A phenylalanine at the very end of the target chain offered a binder two things at once: an aromatic ring to pack against and a backbone to pair with. The target was the CNH domain of the human serine/threonine-protein kinase MRCK gamma, and the binder was a 69-residue minibinder.

Target sequence: LPHTLCAAILDQDRLALGTEEGLFVIHLRSNDIFQVGECRRVQQLTLSPSAGLLVVLCGRGPSVRLFALAELENIEVAGAKIPESRGCQVLAAGSILQARTPVLCVAVKRQVLCYQLGPGPGPWQRRIRELQAPATVQSLGLLGDRLCVGAAGGFALYPLLNEAAPLALGAGLVPEELPPSRGGLGEALGAVELSLSEFLLLFTTAGIYVDGAGRKSRGHELLWPAAPMGWGYAAPYLTVFSENSIDVFDVRRAEWVQTVPLKKVRPLNPEGSLF

Starting binder: SDNVLRVLEIGDDLIIFQQISSPPPKIELDDDGYLYFLDENGNRIPFERPDGTEVYLYVDDDGYLRVRD

Predicted starting complex, target first:
């Protein structure tokens, strides 16, 4: 098999793998491996179980394709392409309304398109939100019924159920309150909701705590020992993956927990449950 | 069965996953170089191949993760 770029757990017996050469499904009990469809350069896989869909970012563009989970046993299935997704650099799938409504958000440069997934004439039913970020989108995450959009300069929380103004996170950050940095904070990697009133913003250089108004909430930040290549979160532990180590932080106590010296370990899915 | 980490060897890749959709809370490396994961209660989560064979993961002298047994 080619080198694995991403993965998703399909069910108790099946794992999907994304590779440069395509999408593969592994049956764990029999150890049978099948290539599905004709996608190449499968860069990201995300499962939407309540919609019955596997979300695949693939191809030269790349573009988003949606595969019905029931059709993954048919090796000739092509998946349904989302035409507006060409050039997608980041996506997020999840649910809103207390897990009742599956959604998919796709970013192309500064544009973010959010779809309700589900029954209808295609695997995606209707666009529920369109928004324009202030800069090229670097990360997307669903936090409850809000979409956290990361871009140069910080994060913003966009409600998905209405068109109220977004809440800027980190807008009140002042340079003297941040560690010295020659390139600023770096990329906006993602955000973690610690409580109803506190978030941890993850940047290439540091983790910054902000309150419900988006202003710095703690007097110190988390400093990564090495440049992050990925991250995962299972409250209260943040795991940061780098080229030569894994670092675990207790984010409620703002404490480094340990460094595990490992090479070339990274998350294979956005949740960090595969690596 | 329910709380194990699956270890899958595919070509030169080693894939570690839980079949529940959350990462393990804590990773530890012991003095002998063996890697293990703890659940939220501090109990060790064993590693198994997909066929149920228990295995151990260790970090070799070059810093790469290897499978034993």
């Amino acid at each position: 098999l080619p080198h694995t770029l991403c993965a998703a757990i399909l069910d108790q017996d099946r794992l999907a793998l994304g590779t440069e050469e395509g999408l593969f499904v592994i049956h764990l009990r029999s150890n049978d491996i099948f290539q599905v469809g004709e996608c190449r350069r499968v860069q990201q896989l995300t499962l939407s179980p309540s919609a019955g869909l596997l979300v695949v970012l693939c191809g030269r563009g790349p573009s988003v394709r949606l595969f019905a989970l029931a059709e993954l046993e048919n090796i000739e299935v092509a998946g349904a392409k989302i035409p507006e997704s060409r050039g997608c650099q980041v996506l997020a799938a999840g649910s809103i309304l207390q897990a009742r409504t599956p959604v998919l958000c796709v970013a192309v440069k500064r544009q973010v398109l959010c779809y309700q997934l589900g029954p209808g004439p295609g695997p995606w039913q209707r666009r529920i939100r369109e928004l324009q970020a202030p800069a090229t989108v670097q990360s997307l995450g669903l936090l409850g019924d809000r979409l956290c959009v990361g871009a140069a300069g910080g994060f913003a929380l966009y409600p998905l159920l209405n068109e109220a103004a977004p809440l800027a996170l980190g807008a009140g950050l002042v340079p003297e309150e941040l560690p010295p940095s020659r390139g600023g904070l770096g990329e906006a990697l993602g955000a973690v909701e610690l409580s109803l009133s506190e978030f941890l913003l993850l940047f290439t250089t540091a983790g910054i705590y902000v309150d419900g108004a988006g202003r710095k909430s703690r007097g110190h930040e988390l400093l990564w020992p090495a440049a992050p290549m990925g991250w995962g979160y299972a409250a209260p532990y943040l795991t940061v993956f780098s080229e030569n180590s894994i670092d675990v932080f207790d984010v409620r106590r703002a404490e480094w927990v340990q460094t595990v010296p490992l090479k070339k370990v990274r998350p294979l899915n956005p949740e960090g449950s595969l690596f | 069965s329910d709380n194990v980490l699956r270890v899958l060897e595919i070509g030169d890749d080693l894939i570690i996953f839980q079949q529940i959709s959350s990462p393990p809370p804590k990773i530890e490396l012991d003095d002998d170089g063996y890697l293990y994961f703890l659940d939220e209660n501090g109990n060790r989560i064993p590693f198994e191949r997909p066929d149920g064979t228990e295995v151990y993961l260790y970090v070799d002298d070059d810093g790469y993760l290897r499978v034993r047994d």

All structures and effects described here were predicted by a structural model, and none was verified by experiment. Each step made one or more swaps in the template, meaning the best design up to that point.

## Step 1: P23I

The binder's P23 sat in a loop, resting against the target's A234. Under P23I, predicted affinity held steady. The isoleucine found no lasting partner, which suggested that the A234 contact was worth little. The starting design remained the template.

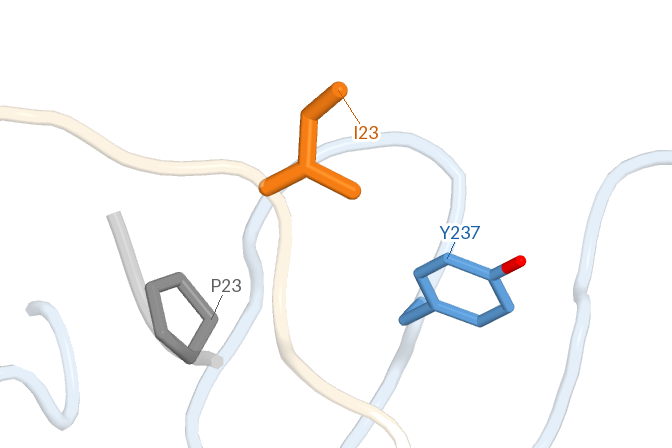
P23I near the target's Y237, with the old binder overlaid on the new pose, the old side chain gray, the new one orange and the target's residues blue. In every panel, a dashed line is a polar contact in that particular model; the text follows the consensus of the predictions, so the two can differ.

## Step 2: Q19Y+P23K

The binder's loop residue Q19 hydrogen-bonded to the backbone of the target's Q12, while P23 lay against A234. When Q19Y+P23K was applied, modelled binding persisted about unchanged. The tyrosine packed against the target's I9, D11 and Q12, and the lysine only grazed A234. New packing may have offset the lost contacts, and neither swap was kept.

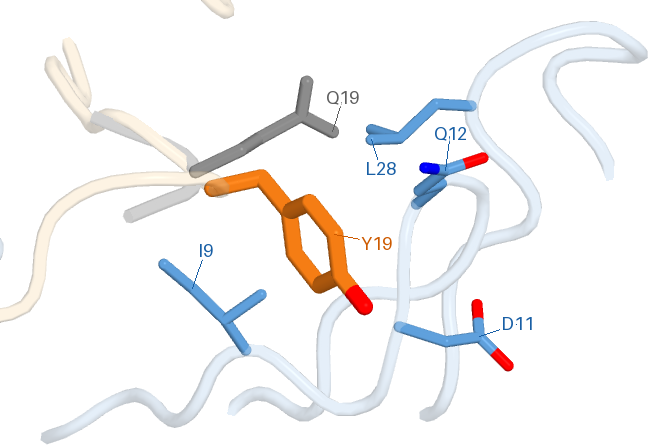
Q19Y beside the target's I9, D11, Q12 and L28.

## Step 3: L35N

L35, in the binder's fourth strand, packed against the target's L262. Should the binder carry L35N, its affinity was expected to fall. The variant could not be placed reliably on the target. A polar amide was probably a poor substitute in a contact between leucines, and L35 stayed.

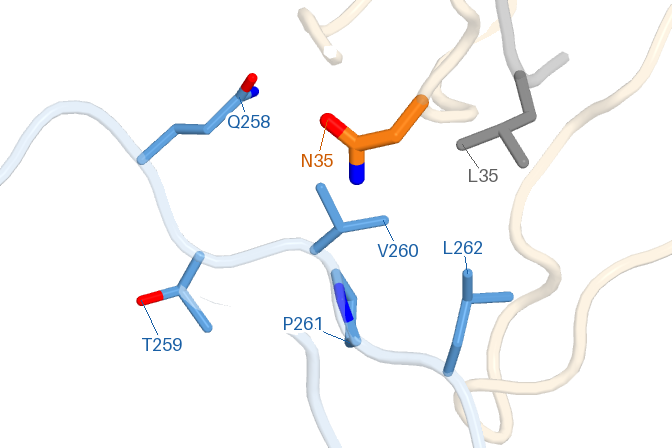
L35N overlaid on the template's pose, with target residues Q258 through L262.

## Step 4: E28L+L29P

In the binder's third strand, E28 brushed the target's Q258 and L29 leaned on its P261. In silico, the E28L+L29P variant's affinity declined relative to the template. No dependable pose emerged, and the pair was dropped. Proline lacks a backbone NH and often disrupts strands, making it a plausible cause, but neither swap was tried alone.

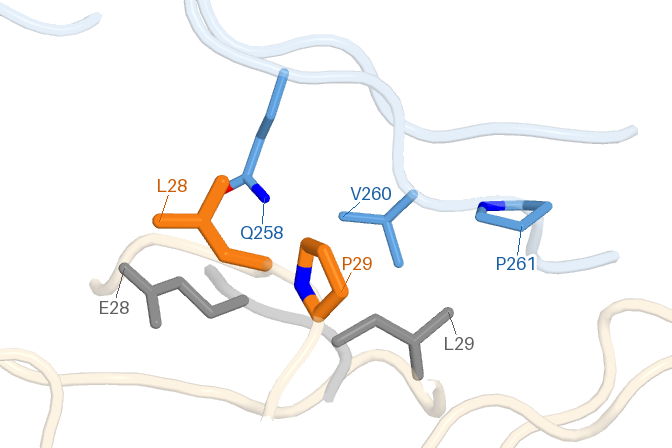
E28L+L29P overlaid on the template's pose, near the target's Q258, V260 and P261.

## Step 5: I15W+L29V

I15, in the binder's second strand, nestled among the target's T4, L17 and L268, while L29 met P261. Under I15W+L29V, predicted affinity went down. The binder's placement became uncertain. Tryptophan may have been too bulky for that space, although the shorter valine could also have contributed. The template stood.

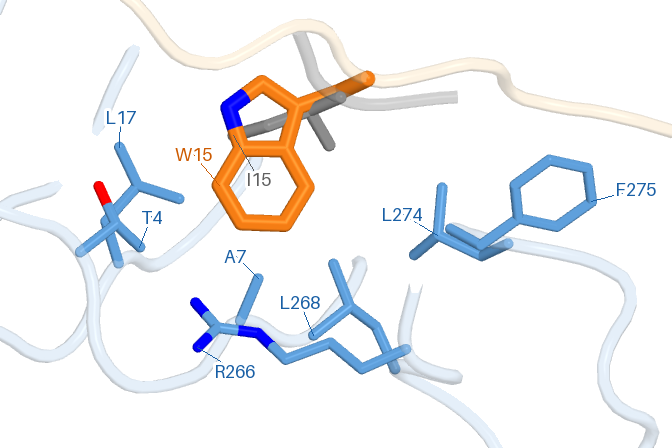
I15W among target residues including T4, L17, L268 and F275.

## Step 6: K26L

K26, in the loop before the binder's third strand, made only glancing contact with the target's V257 and Q258. When K26L was applied, modelled binding strengthened greatly. The leucine settled against the target's Y237. Elsewhere, the binder's P23 shifted from A234 to G272 on the target, and L29 let go of P261.

A nonpolar side chain probably covered the tyrosine ring better than a flexible, charged lysine could. This variant became the template.

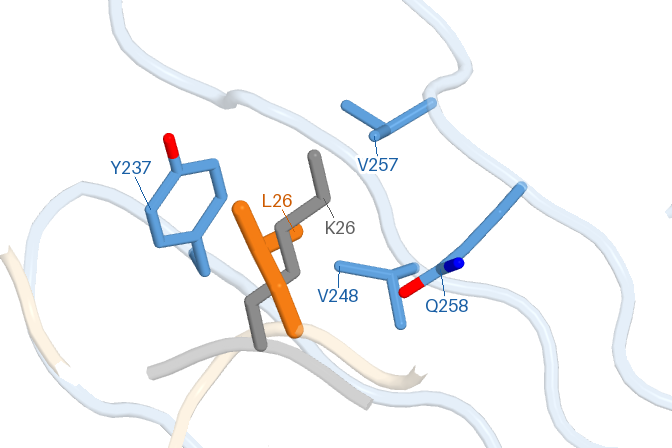
K26L with the target's Y237, V248, V257 and Q258.

## Step 7: L26V

The binder's L26 now lay against the target's Y237. Should the binder carry L26V, its affinity was predicted to fall sharply. Valine still touched Y237, but the binder's P23 returned from G272 to A234, and L29 regained P261. Touching the ring was apparently insufficient: leucine's longer reach may have held the loop in a better position. L26 was retained.

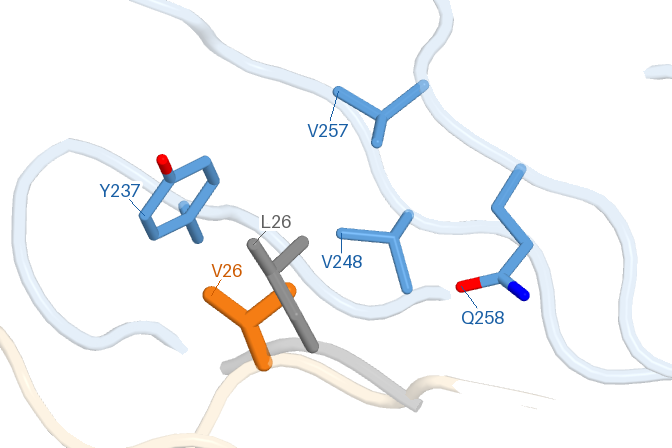
L26V with the target's Y237, V248, V257 and Q258.

## Step 8: L26N

This swap replaced the binder's leucine on the target's Y237 with a polar residue of similar size. In silico, the L26N variant's affinity declined steeply relative to the template. Asparagine only skimmed Y237 and Q258, and the binder's L29 again met P261. The position seemed to need nonpolar character as well as suitable size, so the template was unchanged.

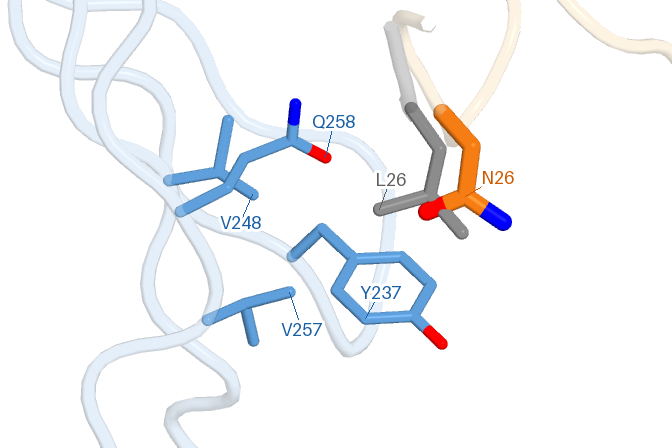
L26N near the target's Y237, V248, V257 and Q258.

## Step 9: L8Y

L8, in the binder's first strand, lay just within reach of the target's L15, I26 and L28. Under L8Y, computed affinity held about steady. Tyrosine packed against the target's I26 and L28 and hydrogen-bonded to its N31, while the binder's P23 recovered A234. The contacts did not explain why these additions brought no benefit, and the swap was not kept.

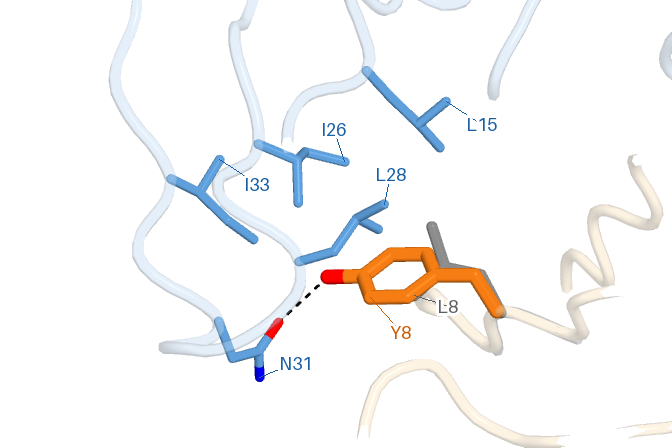
L8Y beside the target's L15, I26, L28, N31 and I33.

## Step 10: L26D

Here an acidic residue replaced the binder's L26, the partner of the target's Y237. When L26D was applied, predicted binding weakened greatly. No trustworthy pose was found. A carboxylate is costly to strip of water and probably suited the aromatic surface poorly. Leucine stayed.

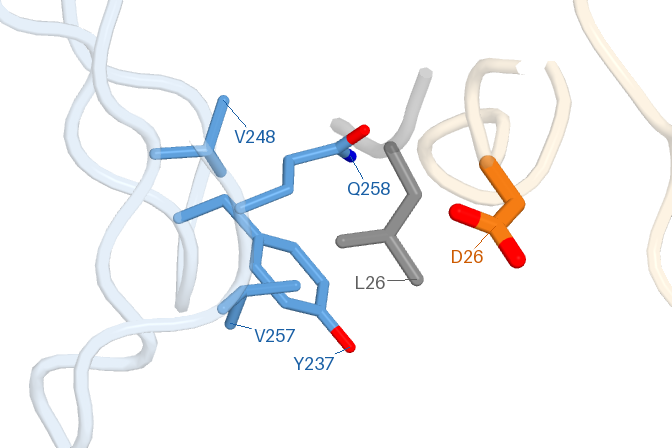
L26D with the target's Y237, V248, V257 and Q258.

## Step 11: P23I

With L26 in the template, the binder's P23 rested on the target's G272 and S273. Should this binder carry P23I, its affinity was expected to rise. I23 formed a backbone-to-backbone hydrogen bond with G272 and packed against S273, L274 and F275. The binder's Q18 also paired backbones with S273, and its P25 reached A234. In exchange, the binder's I16 and I27 lost their packing against F275 and I246, respectively.

Replacing proline supplied a backbone NH and more freedom, which probably helped the loop fit the target's terminal segment. The same swap had been neutral in step 1, so its value appeared to depend on K26L positioning the loop. P23I joined the template.

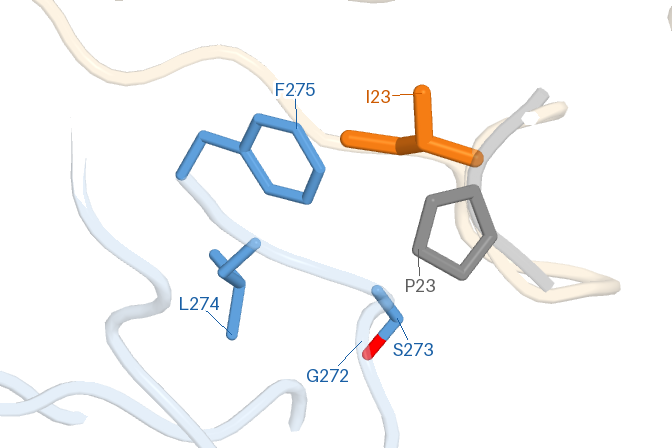
P23I alongside the target's G272, S273, L274 and F275.

## Step 12: I27N

I27, in the binder's third strand, packed against the target's V260 and hydrogen-bonded through its backbone to Q258. In silico, the I27N variant's affinity declined relative to the template. Asparagine kept the backbone bond and added a side-chain bond to Q258, but gave up V260. Elsewhere in the binder, I15 gained contact with the target's L17, while Q19 lost I9 and L35 lost L262. The new polar bond apparently could not repay the lost packing, and I27 stayed.

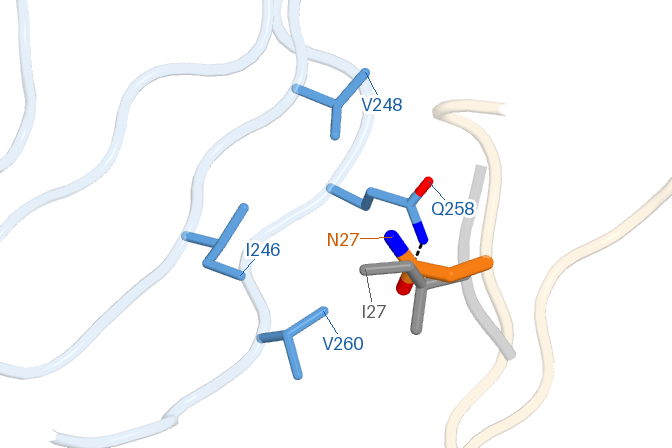
I27N near the target's I246, V248, Q258 and V260.

## Step 13: I20P+I45L

Neither I20 nor I45, both in binder loops, touched the target consistently. Under I20P+I45L, predicted affinity went up. The new residues made no lasting contact either, but the binder's R6 gained a hydrogen bond to the backbone of the target's Q12, and L8 packed against the target's L28. The effect was probably indirect, perhaps through loop stiffening, and could not be assigned to either swap. Both entered the template.

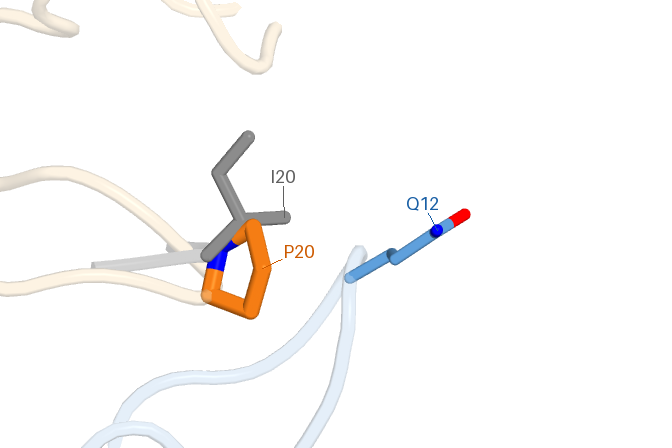
I20P with the target's Q12.

## Step 14: R6L

R6, in the binder's first strand, hydrogen-bonded to the target's backbone at Q12. When R6L was applied, modelled binding weakened sharply. The variant had no reliable placement and was set aside. Leucine's side chain could not donate that bond, although earlier templates had docked without it, so its loss may have been only part of the cause.

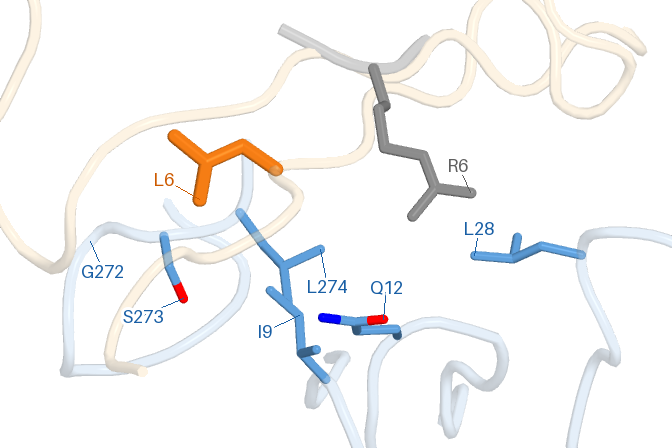
R6L overlaid on the template's pose, with target residues including I9, Q12 and L28.

## Step 15: L26Y

This swap put a larger, aromatic side chain in place of the binder's L26, which still lay on the target's Y237. Should the binder carry L26Y, its affinity was predicted to fall a long way. The tyrosine packed against V257 instead. The binder's Q18 and I23 lost their backbone bonds to S273 and G272, and I23 also left L274. The ring probably did not fit leucine's place and displaced the loop, so the template kept L26.

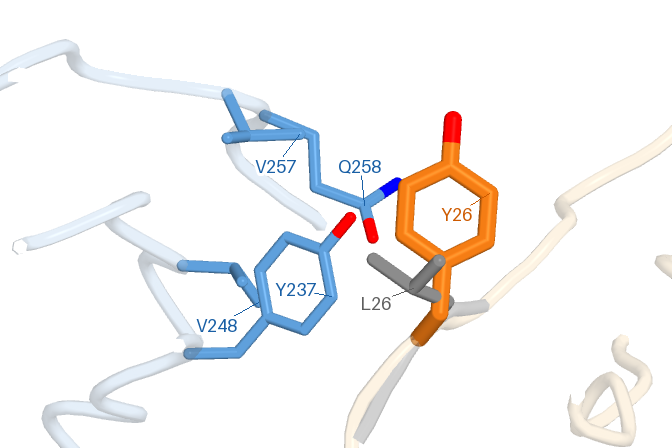
L26Y with the target's Y237, V248, V257 and Q258.

## The resulting design

The best design carried I20P+P23I+K26L+I45L. It had a confidently modelled interface and was predicted to bind far better than the start.

Final binder: SDNVLRVLEIGDDLIIFQQPSSIPPLIELDDDGYLYFLDENGNRLPFERPDGTEVYLYVDDDGYLRVRD

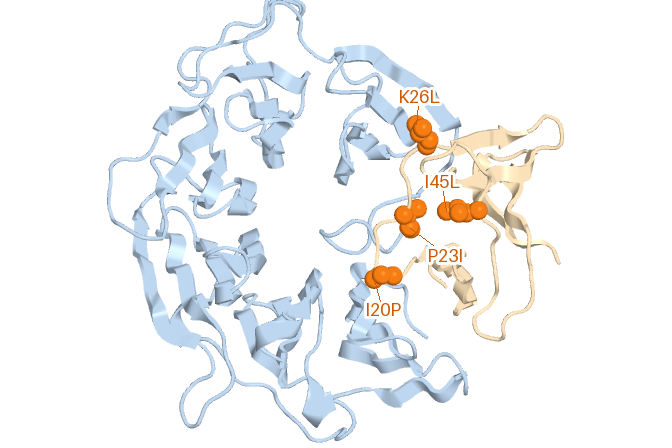
The whole final complex, with the target pale blue, the binder pale orange and the side chains that differ from the start as orange spheres.

## What the target wanted

The predictions most clearly favored leucine at binder position 26, against the target's Y237. Shorter, polar, charged and aromatic alternatives all fared far worse. With that leucine present, they favored isoleucine over proline at 23, pairing with the backbone of the target's G272 and packing along S273 to F275.

They also favored nonpolar side chains at binder positions 27 and 35, facing the target's V260 and L262, arginine at 6 for the backbone of Q12, and P20 with L45 as a pair. The binder's I10 and F17 supplied further nonpolar packing in the model, though neither was varied.

The predictions argued against putting polar residues into the nonpolar contacts and, less certainly because the swaps were paired, against tryptophan at 15 or proline at 29. Tyrosine at 8 or 19 added contacts with no evident gain. Overall, they favored closely fitted aliphatic side chains and a loop placed to hydrogen-bond with the target's backbone.